Antibody Fv designs against a Parcubacteria DUF7736 domain

The starting design is a 226-residue antibody Fv with no confidently predicted position on its target, a DUF7736 domain-containing protein from the Parcubacteria group. Every structure and binding outcome here is computed, not measured.

Target sequence (possibly one domain of the protein): MEKLFHIGDVLSVTTGYIVSSRQLDGISDIVKFMTGDNSLCRHQVPRASEECKPYLLEQYPQLRGVDASGVTSENWQKWIDEQVARFGEKLSVRPIPEERHKFRNPLDELQKLMGADKVIPISVY

Starting design: VH: QVQLQQSGPELVRPGVSVKISCKGSGYTFTGYVLHWVKQSHAESLEWIGVIVPRSGYTNYNQKFKDKATMTVDISSSTAYLELARLTSEDSAIYYCARGDKGNNYLAYWGQGTLVTVSS VL: DIVMTQTPKFLLVSAGDKVTITCKASQSIGENLTWYQQKPGQSPKLLIYYATNRHTGVPDRFTGSGYGTDFTFTISTVQAEDLAVYFCQQHFNNPYTFGGGTKVEIK

H: and L: mark the binder's heavy and light chains, each numbered sequentially, and target residues have no prefix. Each design edits the working design, the best so far, and is compared with it.

Design 1. One would expect the H:G102L/L:Y96R variant to bind more weakly than the starting design. It puts a branched hydrophobe in CDR-H3 and a positive charge in CDR-L3. Neither version docks convincingly, so contacts cannot explain the drop, and both edits are discarded.

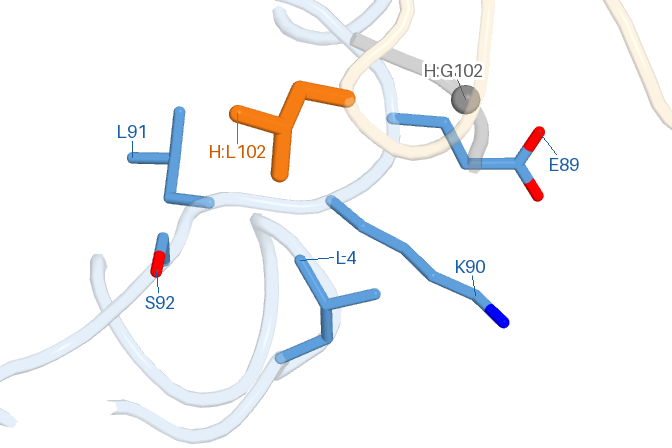
H:G102L near target L4 and E89 to S92, with the old side chain gray, the new one orange and target residues blue. In every panel, a dashed line is a polar contact in that particular model; the text follows the consensus of the predictions, so the two can differ.

Design 2. The L:Y96E mutant should bind less avidly than the starting design. An acid replaces the CDR-L3 aromatic ring, again without a reliable pose to interpret. The tyrosine stays.

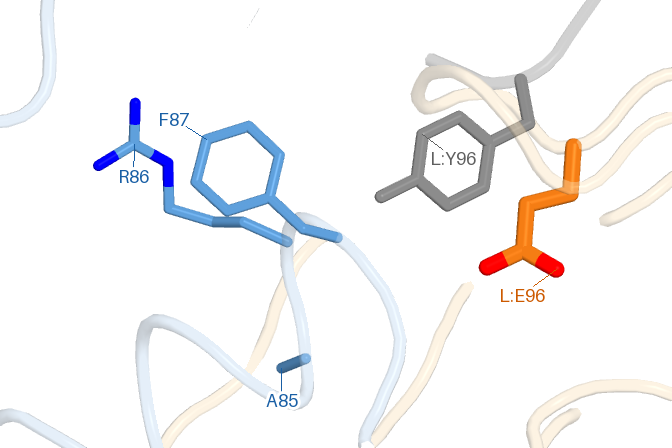
L:Y96E with target A85, R86 and F87.

Design 3. L:N94Q/L:Y96G is expected to improve binding, and becomes the working design. The Fv now has a defined pose, in which L:Q94 in CDR-L3 hydrogen-bonds to the backbone of A85, near the end of a target helix. L:G96 makes no lasting contact. Removing the ring may let the loop settle, which long charged replacements might not allow, but this design cannot separate the two edits.

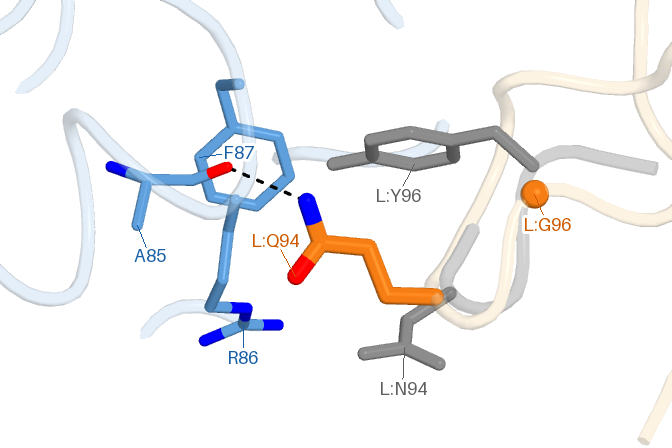
L:N94Q/L:Y96G with target A85, R86 and F87.

Design 4. If the binder takes on H:S55E, its engagement with the target will likely be severely impaired. The CDR-H2 serine hydrogen-bonds to D81 on the same helix, whereas the variant has no dependable pose. Glutamate probably both forfeits that bond and repels D81. The serine is kept.

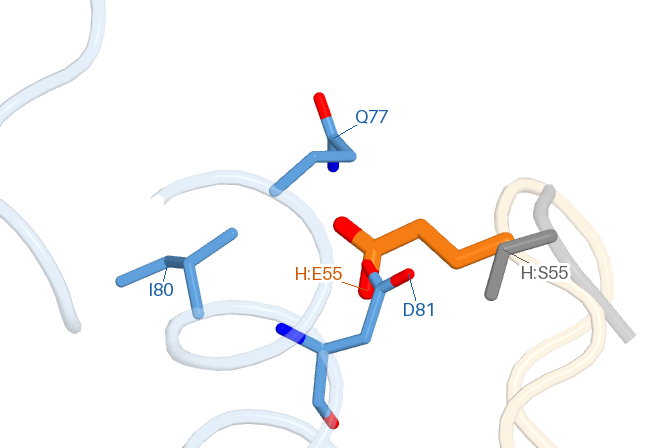
H:S55E laid onto the earlier design's pose, with target Q77, I80 and D81.

Design 5. One would expect the H:Y57N/L:F92Y variant to bind about as tightly as the working design. In CDR-H2, H:Y57 lies against D81, E82 and A85, while asparagine reaches only the two acids. In CDR-L3, L:F92 has no steady partner, while tyrosine rests on Y60 and hydrogen-bonds to the Q59 backbone.

The pose also shifts. H:R54 trades a salt bridge with E89 for one with D81 and meets Q77, H:V52 moves from V84 to D81, and H:V33 leaves V84. Gains and losses may cancel, and neither edit is adopted.

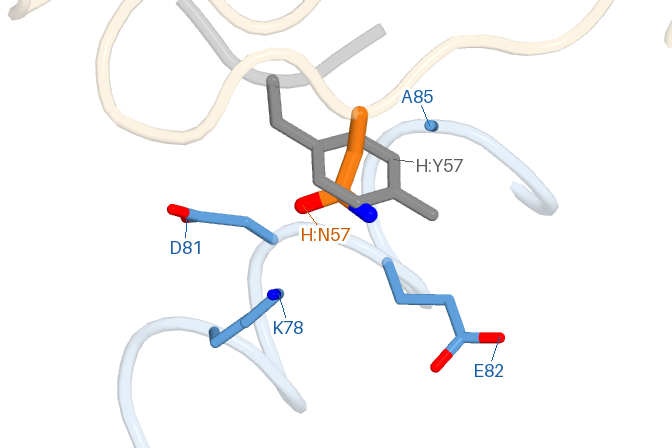
H:Y57N with target K78, D81, E82 and A85.

Design 6. The H:S55R mutant should bind less avidly than the working design, which keeps its serine. A positive charge might seem suited to D81, but the model no longer places the Fv with confidence. With glutamate also disfavored, the position appears to need a short hydrogen-bonding side chain more than a charge.

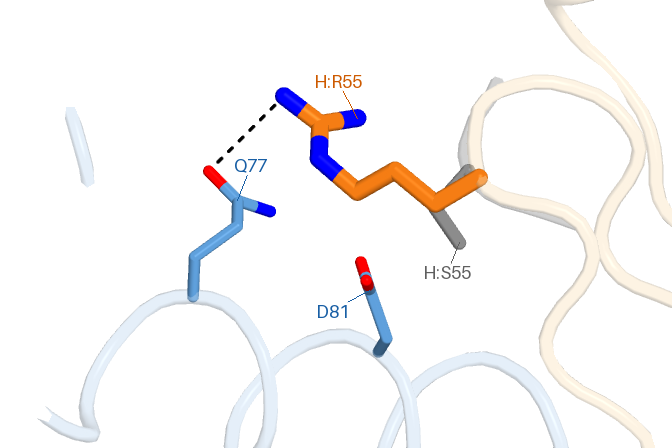
H:S55R with target Q77 and D81.

Design 7. H:Y57A is expected to improve binding, and is carried forward. Alanine gives up the tyrosine's contact with A85 but still touches D81 and E82. The pose shifts much as in design 5: H:R54 leaves E89 to pair with D81 and lie against Q77, and H:V52 gains D81. H:V33 loses its packing on V84, and H:N104 its bond to the R86 backbone.

Both smaller replacements accompany this shift, suggesting that the ring holds CDR-H2 in a different register along the helix. Design 5 includes a second edit, so it gives no clean comparison of asparagine with alanine.

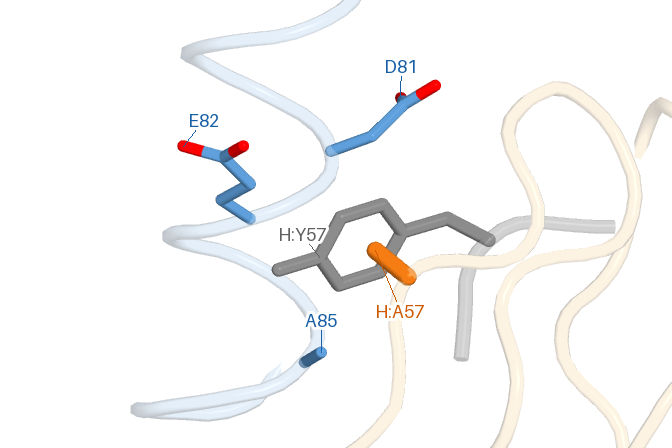
H:Y57A with target D81, E82 and A85.

Design 8. If the binder takes on H:G102L alone, its engagement will likely be impaired. Glycine only grazes E89 and K90, where a target loop runs into a strand, and leucine only grazes K90. These contacts say little, though the added bulk buys no real packing and may restrict CDR-H3. Glycine stays.

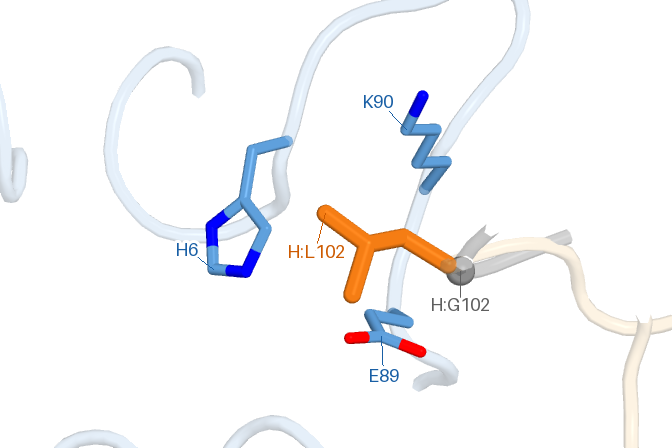
H:G102L with target H6, E89 and K90.

Design 9. One would expect the L:F92Q variant to bind more tightly, and it becomes the working design. In the current pose, phenylalanine simply leans on Y60. Glutamine retains that contact, hydrogen-bonds to the Q59 backbone, and bonds to Q62 through its own backbone. L:N32 also gains a hydrogen bond to Y60, and L:N93 comes against Q62. A flexible amide seems to suit this polar patch better than a ring with no hydrogen-bonding group.

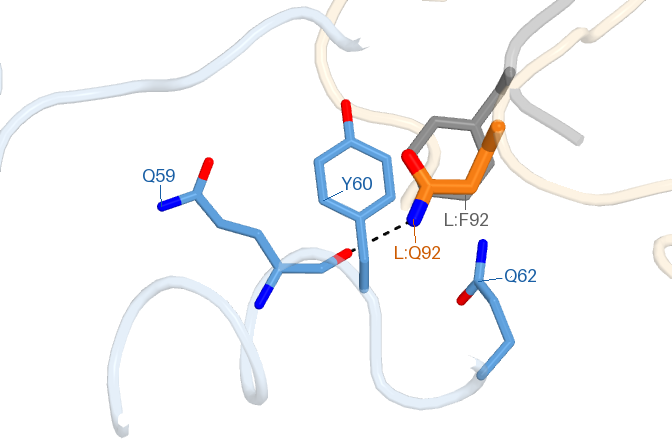
L:F92Q with target Q59, Y60 and Q62.

Design 10. The H:V33I/H:N104R mutant should bind less avidly than the working design, and is set aside. In CDR-H1, valine and isoleucine both just brush V84. In CDR-H3, H:N104 sits against G88 and hydrogen-bonds to the backbones of E89 and K90. Arginine keeps G88 and K90 and reaches L91, but loses the E89 bond, while H:G102 gains a backbone bond to K90. The lost bond could matter, although neither edit is tested alone.

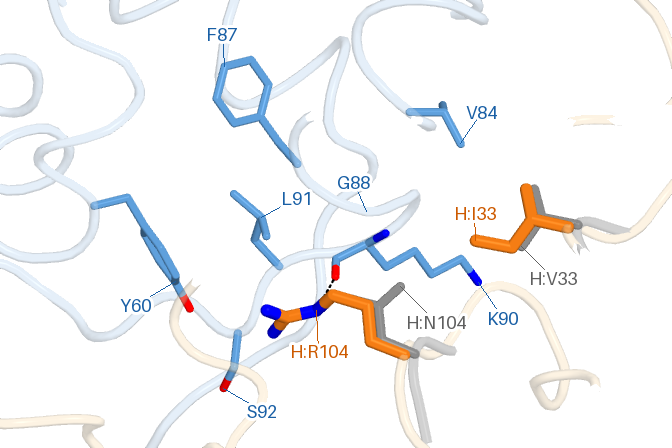
H:V33I/H:N104R with target Y60, V84, F87, G88 and K90 to S92.

Design 11. H:G102D is expected to weaken binding sharply, and is not kept. Aspartate packs against K90 more than glycine does, and H:N103 picks up E89. However, H:N104 loses its bond to the E89 backbone and L:N93 loses Q62. As with leucine, a side chain here may disturb the loop's fit, and the acidic E89 nearby could add a charge penalty.

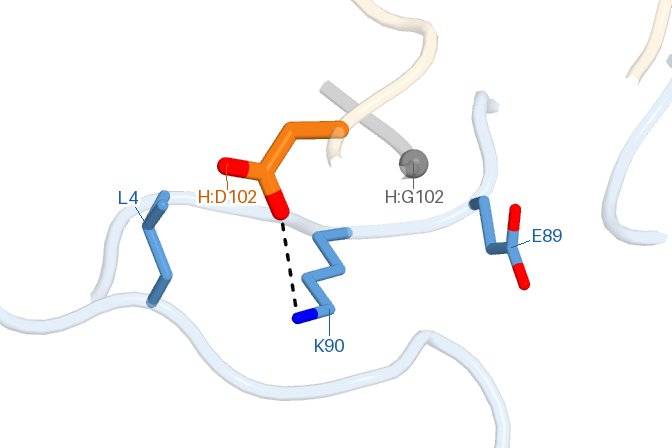
H:G102D with target L4, E89 and K90.

Design 12. If the binder takes on H:G102D/L:Q94N, its engagement will likely be greatly impaired. L:N94 bonds to the backbones of both A85 and R86, where glutamine reaches only A85. Yet with H:D102 against K90, H:K101 loses its backbone bond to K90 and H:N104 again loses E89. Design 11 suggests that the aspartate is enough to explain the drop. The pair is dropped.

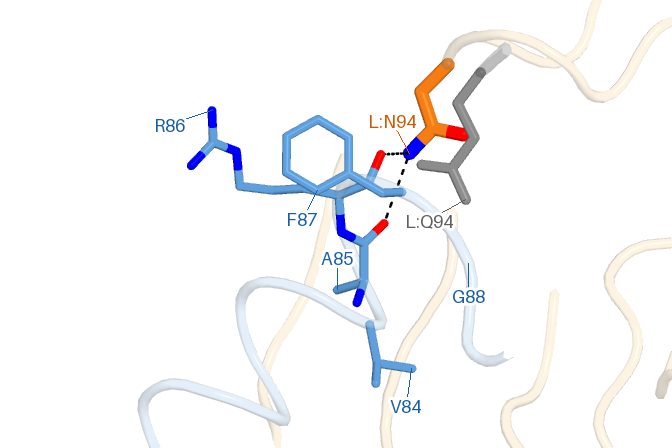
L:Q94N with target V84 to G88.

Design 13. One would expect the H:V50D/L:Y50Q variant to bind far more weakly than the working design. H:V50 in CDR-H2 covers A85, and L:Y50 in CDR-L2 lies across the strand residues L4 and S92. The variant has no trustworthy pose. A charge against alanine's methyl group or the loss of the broad ring could each be costly, and both original residues stay.

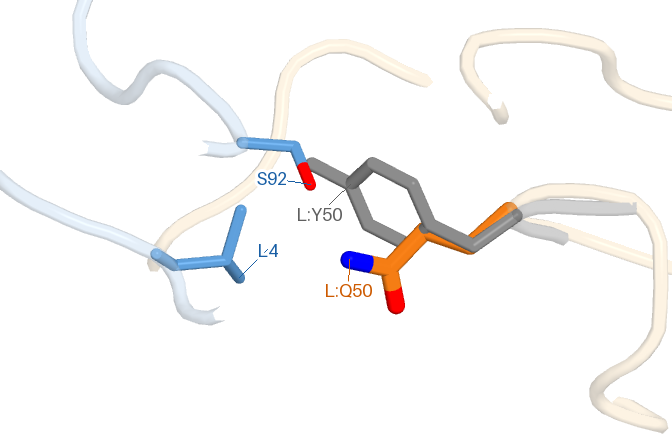
L:Y50Q laid onto the earlier design's pose, with target L4 and S92.

Design 14. The L:Q94N mutant should bind about as well as the working design, which remains unchanged. Asparagine keeps the A85 backbone bond and adds one to R86, while H:N59 loses its bond to the A85 backbone, apparently an even trade. Since this restores the starting residue at little cost, L:Y96G may be the more important edit in design 3, though the background has since changed.

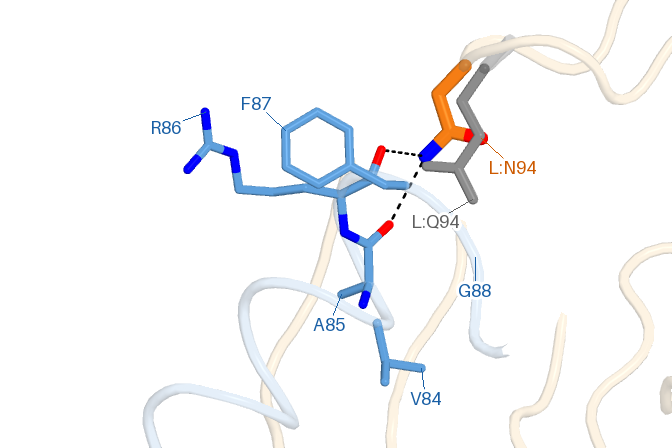
L:Q94N with target V84 to G88.

Design 15. L:E31N/L:Q94N is expected to improve binding, and both edits enter the working design. In CDR-L1, L:E31 hydrogen-bonds to S92 but presses against E2, bringing two negative charges together. Asparagine keeps both contacts without the charge. L:N94 and H:N59 make the same trade as in design 14, and H:G102 gains a backbone-to-backbone bond with K90. Because L:Q94N alone is about neutral, relief of the repulsion by L:E31N is the likely source of the gain.

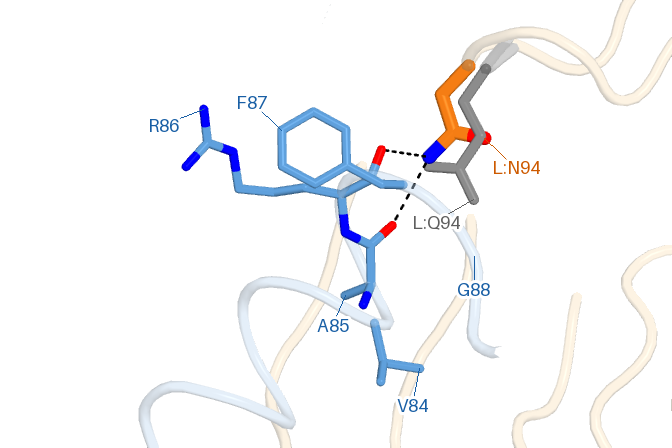
L:Q94N with target V84 to G88.

Design 16. If the binder takes on H:R54Y, its engagement will likely be badly impaired. The CDR-H2 arginine lies along Q77 and forms a salt bridge with D81. Tyrosine cannot supply that charge pairing, which plausibly explains why the variant has no settled pose. Arginine is retained.

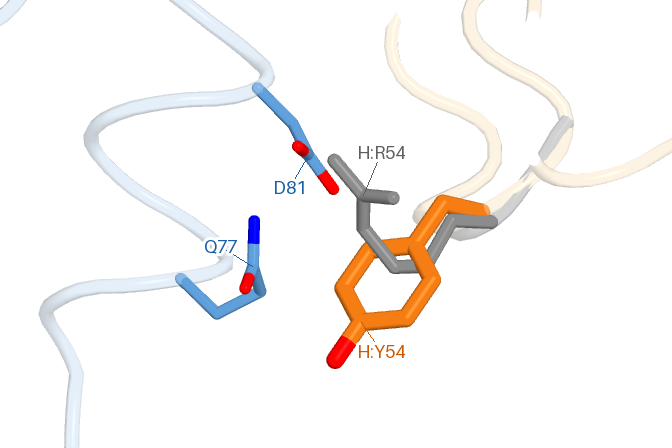
H:R54Y laid onto the earlier design's pose, with target Q77 and D81.

The best design overall is design 15, which has a confidently modelled interface and is predicted to bind far better than the start. Its net edits are H:Y57A/L:E31N/L:F92Q/L:Y96G, since L:N94 returns to its original identity.

Final design: VH: QVQLQQSGPELVRPGVSVKISCKGSGYTFTGYVLHWVKQSHAESLEWIGVIVPRSGATNYNQKFKDKATMTVDISSSTAYLELARLTSEDSAIYYCARGDKGNNYLAYWGQGTLVTVSS VL: DIVMTQTPKFLLVSAGDKVTITCKASQSIGNNLTWYQQKPGQSPKLLIYYATNRHTGVPDRFTGSGYGTDFTFTISTVQAEDLAVYFCQQHQNNPGTFGGGTKVEIK

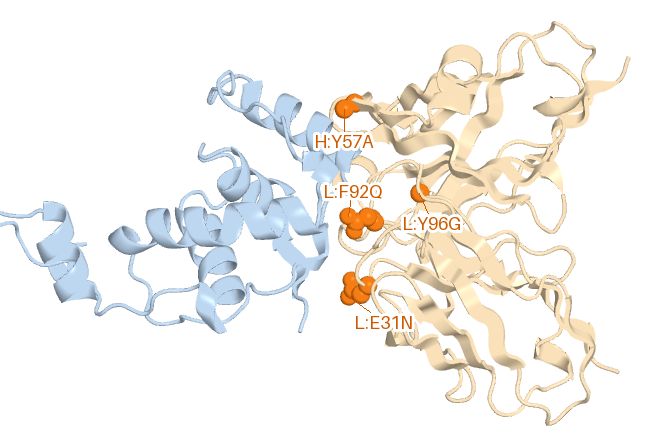
The final complex, with the target pale blue, the binder pale orange and side chains that differ from the start as orange spheres.

Along the target's Q77 to F87 helix, the predictions favor a close-fitting CDR-H2. D81 takes a positive charge from H:R54 and a short hydroxyl from H:S55, with a small residue at H:57 alongside. The valines H:V50 and H:V52 cover the nonpolar patch at V84 and A85. Either asparagine or glutamine at L:94 can bond to the backbone at the helix end, and glycine is the favored residue tried at nearby L:96.

At E89 and K90, the modelled interface relies on backbone hydrogen bonds from H:K101, H:G102 and H:N104, with glycine preferred at H:102. Elsewhere the predictions favor neutral amides: L:Q92, L:N93 and L:N32 against Q59, Y60 and Q62, and L:N31 beside E2 and S92. L:Y50 covers L4 and S92, and the framework residue L:Y67 meets R94, although neither is tested alone.

The predictions argue against acids near E2, D81 or E89, long charged side chains at H:55, leucine or aspartate at H:102, a bulky ring at H:57, and giving up the salt bridge to D81.